# Substitutions in a nanobody directed at a DUF600 family protein

The target, a DUF600 family protein from Eubacteriales: MKGFEDAFTDLQAEFVSLCMEYTNGNVDKIYIYIYQDTSQKMFNAIFVKGNDVIPAGNFADDEASDEFLSIGTKDINKLVELCDSYQQKCPNEYKLEFDVATHKFDASYRYDNYTKSGISPVSELMSWYGEIKKMV

The starting nanobody, numbered sequentially along its chain: QVQLVESGGGMVQPGGSLRLSCAASGFTFSRKAMSWVRRAPGKGPEWVSTISRDGDYINYADSVKGRFTISRDNAKNTLYLQMNSLKPEDTALYYCAALQGWYNIVHWGQGTQVTVSS

Here is the predicted structure of the unmutated complex.
């Protein structure tokens, strides 16, 4: 029914919706990090409110943040399944940005398996957090 | 509120030793795997070591294997990194990190500076 690009964008918007629900919309910007390959999947987020840069794990209590991260990590399977069903290459890494006020959405992707490239999802998230802090 | 507070950094000569500590509060420490991550000047963060919730599984980056030892004391909510045979390349800001599962960082501290120079 939908073309791949529309379905893919819509599915990525579901991760933004998860973040909006988790934060109750009470943030200015949402930065979403997704990594996947055959051995690991990781969903995480960083929020900006005013001058504060808040990792998702620090936004709510431990139980709420663990549930949030688990739901997002599980939902990565939907991205992989969508790509497979359209016979499209699934990105290994997603960096999604959403401005809550303007609804501007930006995405960038990498297609590199981290075991081959030497990239760590933890290191990439911490590096991105550092870049975001510089912009605030 | 969650806090991870690193300490034990400082200046040492090559070949020296340091022991880092990370005091944790505001979450159930014993239910989280823990990592050390470091950031050298002008570089991105580099994973150093991870220890499982009960200490049964430990991994090290190749660059520190045999020289660094990660440990934890769940009764004291404290993570440790014993660093021996320190090299100038070990100079970095060292962060304590709590994980969801084995791979997903959920909390990290402000870091403690380690400087190895003559």

Every structure and outcome here is a prediction, and none rests on measurement.

## 1. Positions 103 and 104

The binder takes leucine in place of Tyr103, which rests against target Gln40, and histidine in place of Asn104, which hydrogen-bonds to the target's Asn44 and Phe43 backbone. Should it carry both CDR3 substitutions, its affinity is predicted to fall. No reliable complex emerges, perhaps because a histidine ring cannot reproduce the amide's bonding geometry.

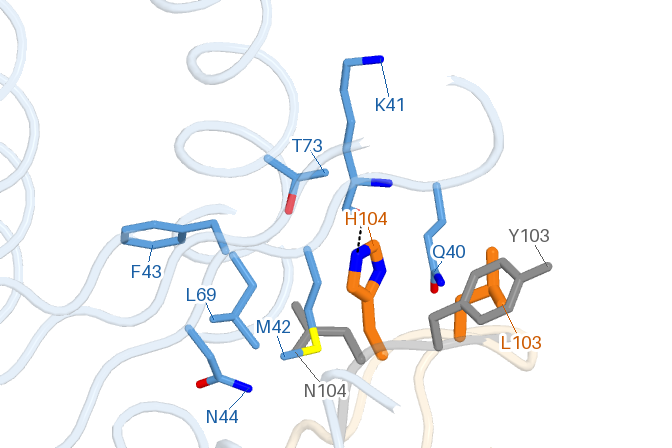
Leu103 and His104 (orange) and the old side chains (gray) near target Gln40, Phe43 and Asn44 (blue). Throughout, dashed lines are the polar contacts of just the one model drawn; the text counts only contacts that most of the models share.

## 2. Positions 103, 104 and 105

This variant has serine in place of Tyr103, glycine in place of Asn104 and leucine in place of Ile105. The isoleucine bonds through its backbone to target Asn44 and packs against the target's helical Val122, Leu125 and Met126. In the prediction, the binder plausibly binds far worse than the start. Its placement is uncertain; glycine removes the amide and may loosen the loop.

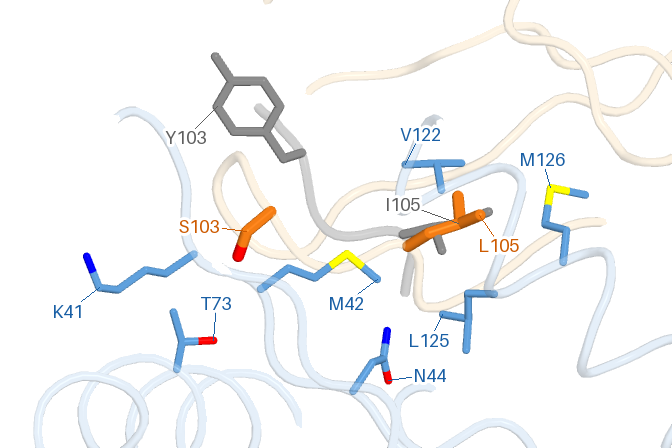
Ser103 and Leu105, overlaid on the earlier pose, near target Lys41, Val122 and Met126.

## 3. Positions 27, 32 and 103

Leucine stands in place of Phe27, glutamate in place of Lys32 and phenylalanine in place of Tyr103. In CDR1, Phe27 grazes target Asp62 and Lys32 forms a salt bridge with target Asp66. With these substitutions, the modelled binder may well bind far less avidly. No dependable pose results, but repulsion between glutamate and aspartate is a reasonable suspect.

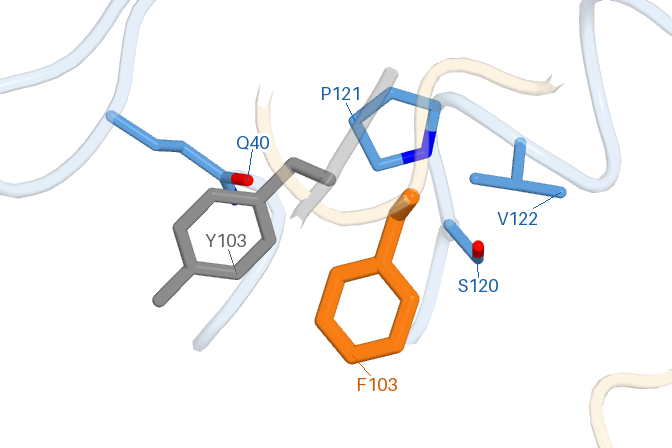
Phe103, overlaid on the earlier pose, near target Gln40 and Val122.

## 4. Positions 27, 103 and 106

The start receives lysine in place of Phe27, histidine in place of Tyr103 and leucine in place of Val106, a CDR3 residue touching target Gly57. Taken as a whole, this variant is predicted to bind far more tightly, and becomes the best design so far.

His103 keeps the contact with target Gln40, Leu106 reaches target Ser65, and Lys27 finds no lasting partner. Binder Gln1 and Thr28 gain hydrogen bonds to target Asn58 and Asp62 respectively, while binder Pro45 loses one to target Ser123. Leucine's longer reach may help, though its contribution is not isolated.

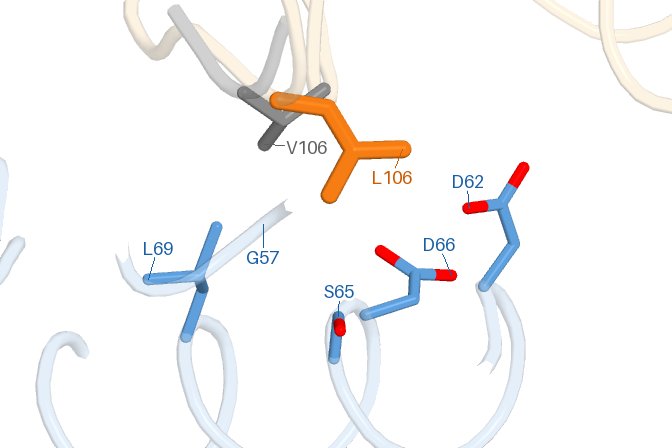
Leucine in place of Val106, near target Gly57, Ser65 and Leu69.

## 5. Positions 27, 32 and 100

That design takes phenylalanine in place of Lys27 and tyrosine in place of both Lys32 and Gln100. Lys32 pairs with target Asp66, while Gln100, in CDR3, bonds to target Asp66 and Ser70 and touches Leu69. Should the binder carry all three, its affinity is expected to rise, and they are carried forward.

Tyr32 lies against target Asp62 and hydrogen-bonds to Asp66. Tyr100 covers target Asp66, Leu69 and Ser70, bonding to the helix backbone. Binder Val2 and Arg31 gain packing, although a few contacts elsewhere lapse. Tyrosine probably suits this helix by combining a broad face with a hydroxyl.

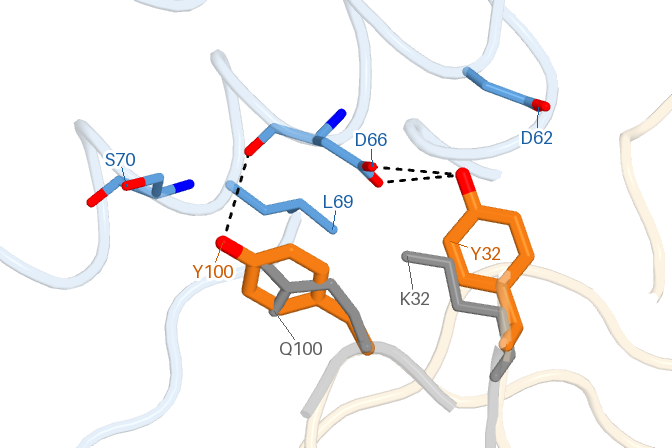
Tyr32 and Tyr100 near target Asp62, Asp66, Leu69 and Ser70.

## 6. Positions 31, 104 and 106

Serine goes in place of Arg31, glycine in place of Asn104 and tyrosine in place of Leu106. Arg31 forms a salt bridge with target Asp66, Asn104 now also touches target Met42, and Leu106 now meets target Leu69. By prediction, this binder plausibly binds far worse. It adopts no trustworthy pose, possibly because two polar anchors disappear together.

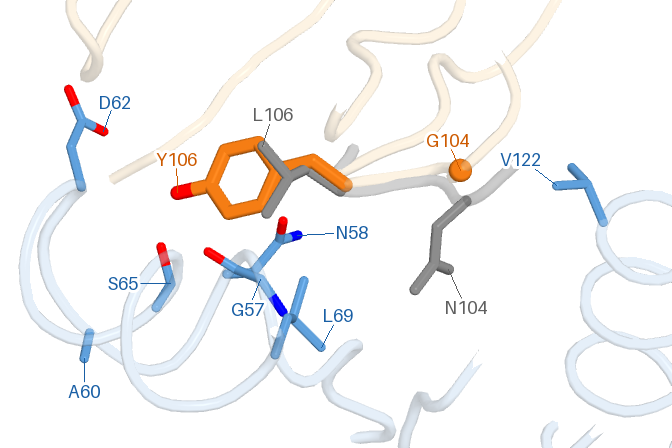
Gly104 and Tyr106, overlaid on the earlier pose, with target Gly57, Ser65 and Leu69.

## 7. Positions 32, 105 and 107

The variant has histidine in place of Tyr32, leucine in place of Ile105 and glutamine in place of His107, which touches target Gly57 and bonds to Asn58. With these, the binder is computed to bind far less avidly. Its contacts cannot be assigned, but leucine's different branching may fit poorly against target Val122 and Met126.

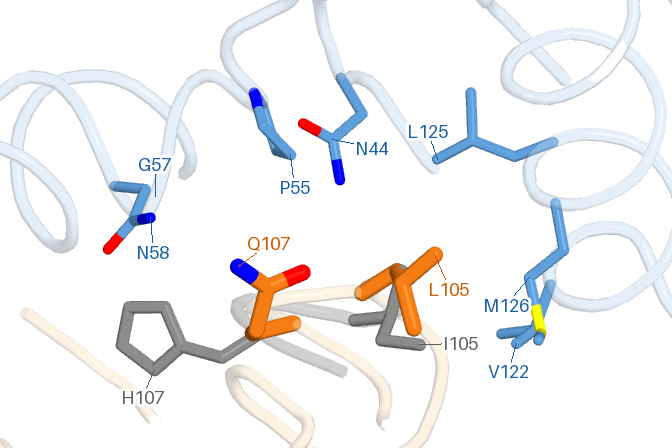
Leu105 and Gln107 near target Asn58, Val122 and Met126.

## 8. Positions 103 and 106

Tyrosine returns in place of His103, beside target Gln40, with threonine in place of Leu106, beside target Leu69. The modelled variant may well bind less tightly than the best design so far.

Tyr103 still meets target Gln40, while Thr106 trades the leucine's packing for a backbone hydrogen bond with target Gly57. Binder Ile105 and Trp108 gain contact with target Leu125, and binder His107 packs no longer against target Asn58. The gains apparently do not repay the lost packing.

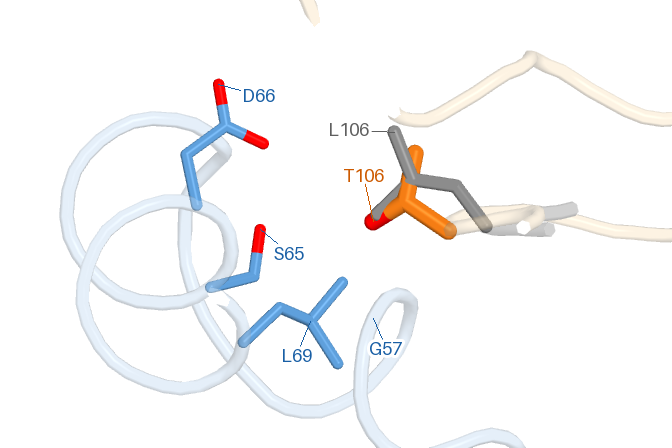
Threonine in place of Leu106, near target Gly57 and Leu69.

## 9. Positions 31, 104 and 105

Lysine comes in place of Arg31, a partner of target Asp62 and Asp66, and tyrosine in place of both Asn104 and Ile105, which bond to target Asn44. Should the binder carry these, its predicted affinity falls sharply. The complex is poorly defined; two large rings may crowd the space between the target's strand and helix.

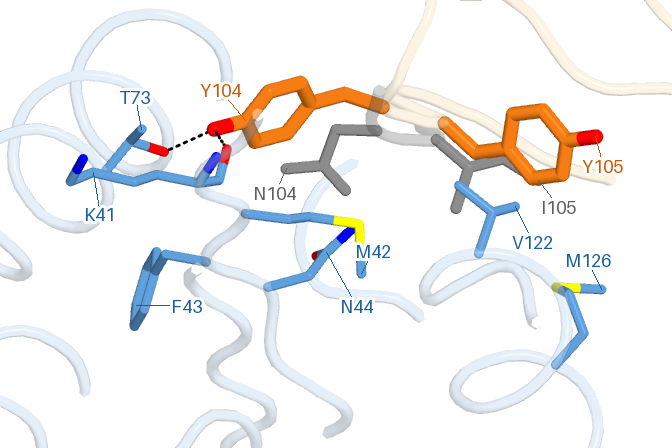
Tyr104 and Tyr105 near target Met42, Asn44 and Met126.

## 10. Positions 27, 104 and 106

Here leucine stands in place of Phe27, histidine in place of the strand-binding Asn104 and arginine in place of Leu106, the neighbour of target Leu69. With these installed, the binder is expected to bind far worse. No convincing arrangement appears. Histidine may again disturb the strand bonds, and arginine brings charge to a nonpolar contact.

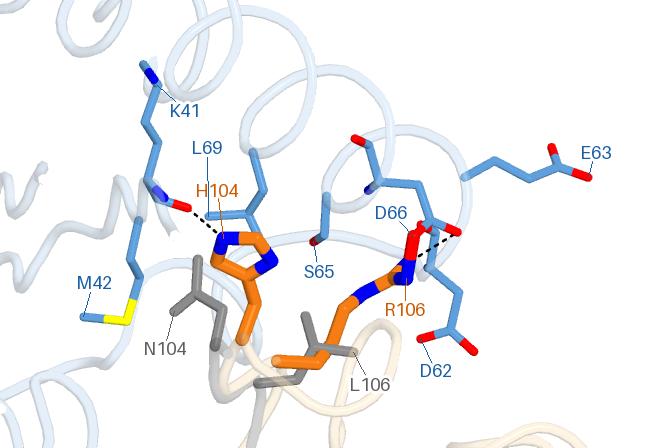
His104 and Arg106 with target Met42, Asp66 and Leu69.

## 11. Positions 32, 104 and 106

The binder takes arginine in place of Tyr32, proline in place of Asn104 and phenylalanine in place of Leu106, altering its contacts with target Asp66, Asn44 and Leu69 respectively. As modelled, it may well bind far less avidly. Its position is unresolved, but proline lacks the amide and could distort CDR3.

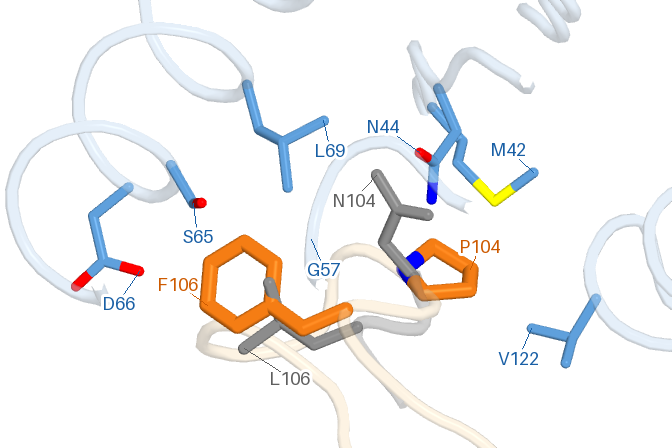
Pro104 and Phe106 near target Met42, Asn44 and Leu69.

## 12. Positions 104 and 105

Threonine in place of Asn104 and leucine in place of Ile105 change both partners of target Asn44. This variant is predicted to bind far less tightly than the best design so far, and yields no credible pose. Since polarity is preserved at each position, exact shape probably matters at one or both.

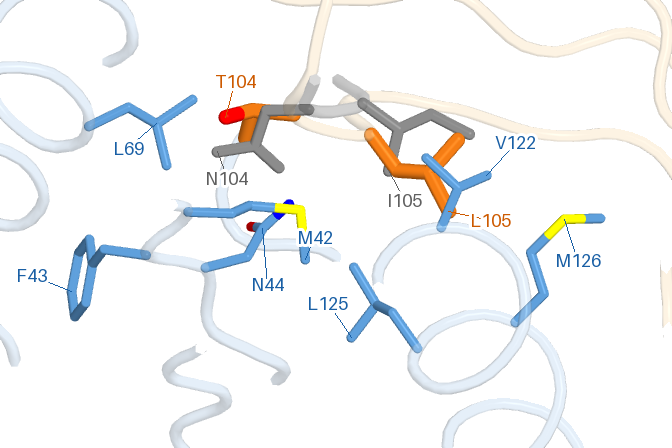
Thr104 and Leu105 near target Phe43, Asn44 and Val122.

## 13. Positions 27 and 32

Asparagine goes in place of Phe27, which skims target Asp62, and lysine in place of Tyr32, which engages target Asp62 and Asp66. Should the binder carry both, its affinity is expected to drop.

Lys32 restores its salt bridge with target Asp66, and Asn27 has no stable contact. Around target Asp62, binder Arg31 loses packing, Thr28 exchanges a backbone bond for packing, and His107 gains a hydrogen bond. A ring at position 32 may be worth more than a charge.

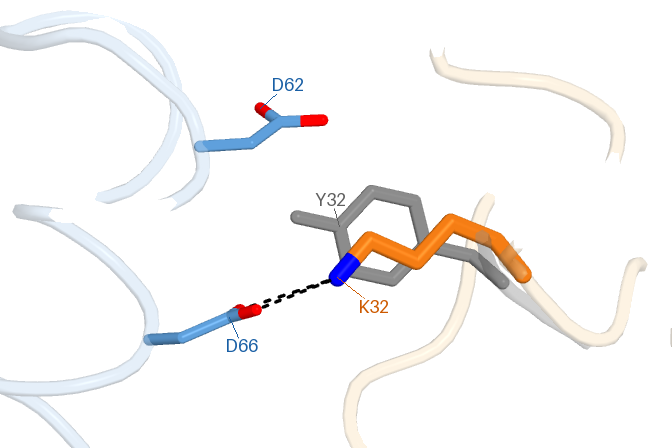
Lysine in place of Tyr32, near target Asp62 and Asp66.

## 14. Positions 27, 100 and 105

The variant has leucine in place of Phe27, lysine in place of Tyr100, which covers target Leu69, and tryptophan in place of Ile105, which meets target Val122 and Met126. In the prediction, it plausibly binds far worse. No settled pose is found; lysine forfeits the aromatic face, and tryptophan may be too bulky.

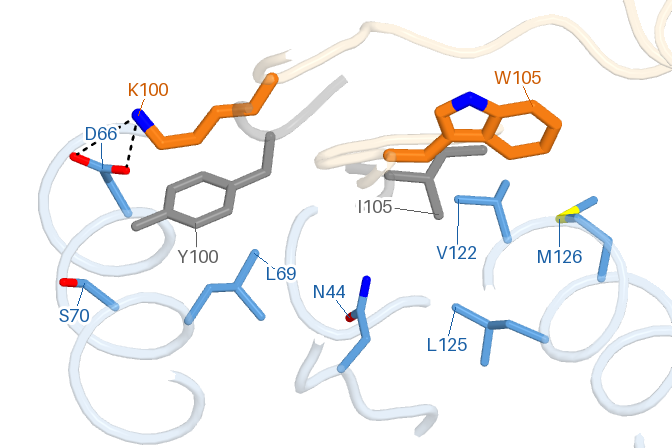
Lys100 and Trp105 near target Asp66, Leu69 and Met126.

## 15. Positions 27 and 103

Tyrosine stands in place of Phe27, near target Asp62, and asparagine in place of His103, which leans on target Gln40. With these, the binder is predicted to bind more avidly, and both are kept.

Asn103 hydrogen-bonds to the target's Gln40 and Lys41 backbone, and binder Trp102 now packs against that glutamine. Tyr27 only brushes target Asp62, so the small amide is the likelier contributor, though neither substitution is tested alone.

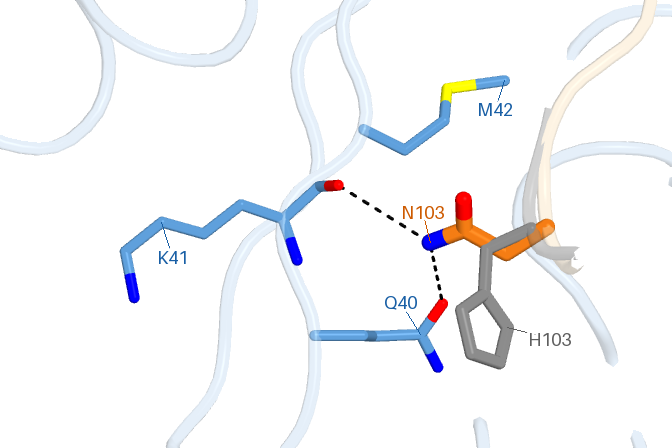
Asparagine in place of His103, near target Gln40, Lys41 and Met42.

## The resulting design and what the target favors

Variant 15 is the best overall and is predicted to bind far better than the start, from which it differs by Tyr27, Tyr32, Tyr100, Asn103 and Leu106.

Its sequence: QVQLVESGGGMVQPGGSLRLSCAASGYTFSRYAMSWVRRAPGKGPEWVSTISRDGDYINYADSVKGRFTISRDNAKNTLYLQMNSLKPEDTALYYCAALYGWNNILHWGQGTQVTVSS

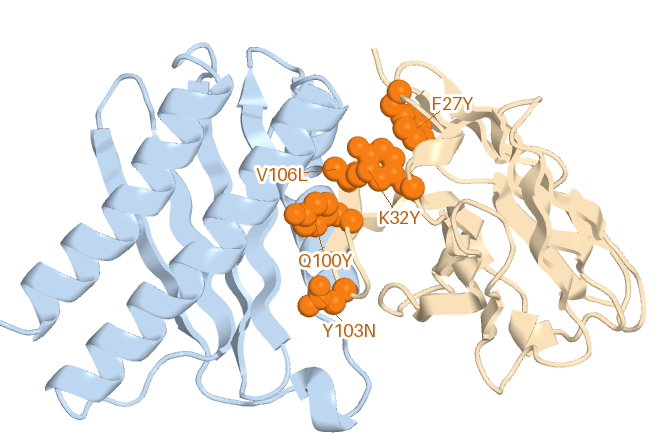
The final complex, with the target pale blue, the binder pale orange and side chains that differ from the start as orange spheres.

Along the target strand from Gln40 to Asn44, the predictions favor small amides at binder positions 103 and 104, followed by Ile105, whose side chain reaches target Val122 and Met126. The binder's framework residues Val37, Pro45 and Trp108 add nonpolar packing around that methionine.

Along the target helix from Asp62 to Ser70, they favor tyrosines at binder positions 32 and 100 and leucine at 106, supported by polar bonds from Thr28 and Arg31. Binder His107 holds target Asn58 nearby, while position 27 makes little direct contact.

The predictions disfavor replacing binder Asn104 or Ile105, even conservatively, placing an acid opposite target Asp66, or putting an aromatic, polar or charged side chain at binder position 106. Each caution is an inference from substitutions made in combination.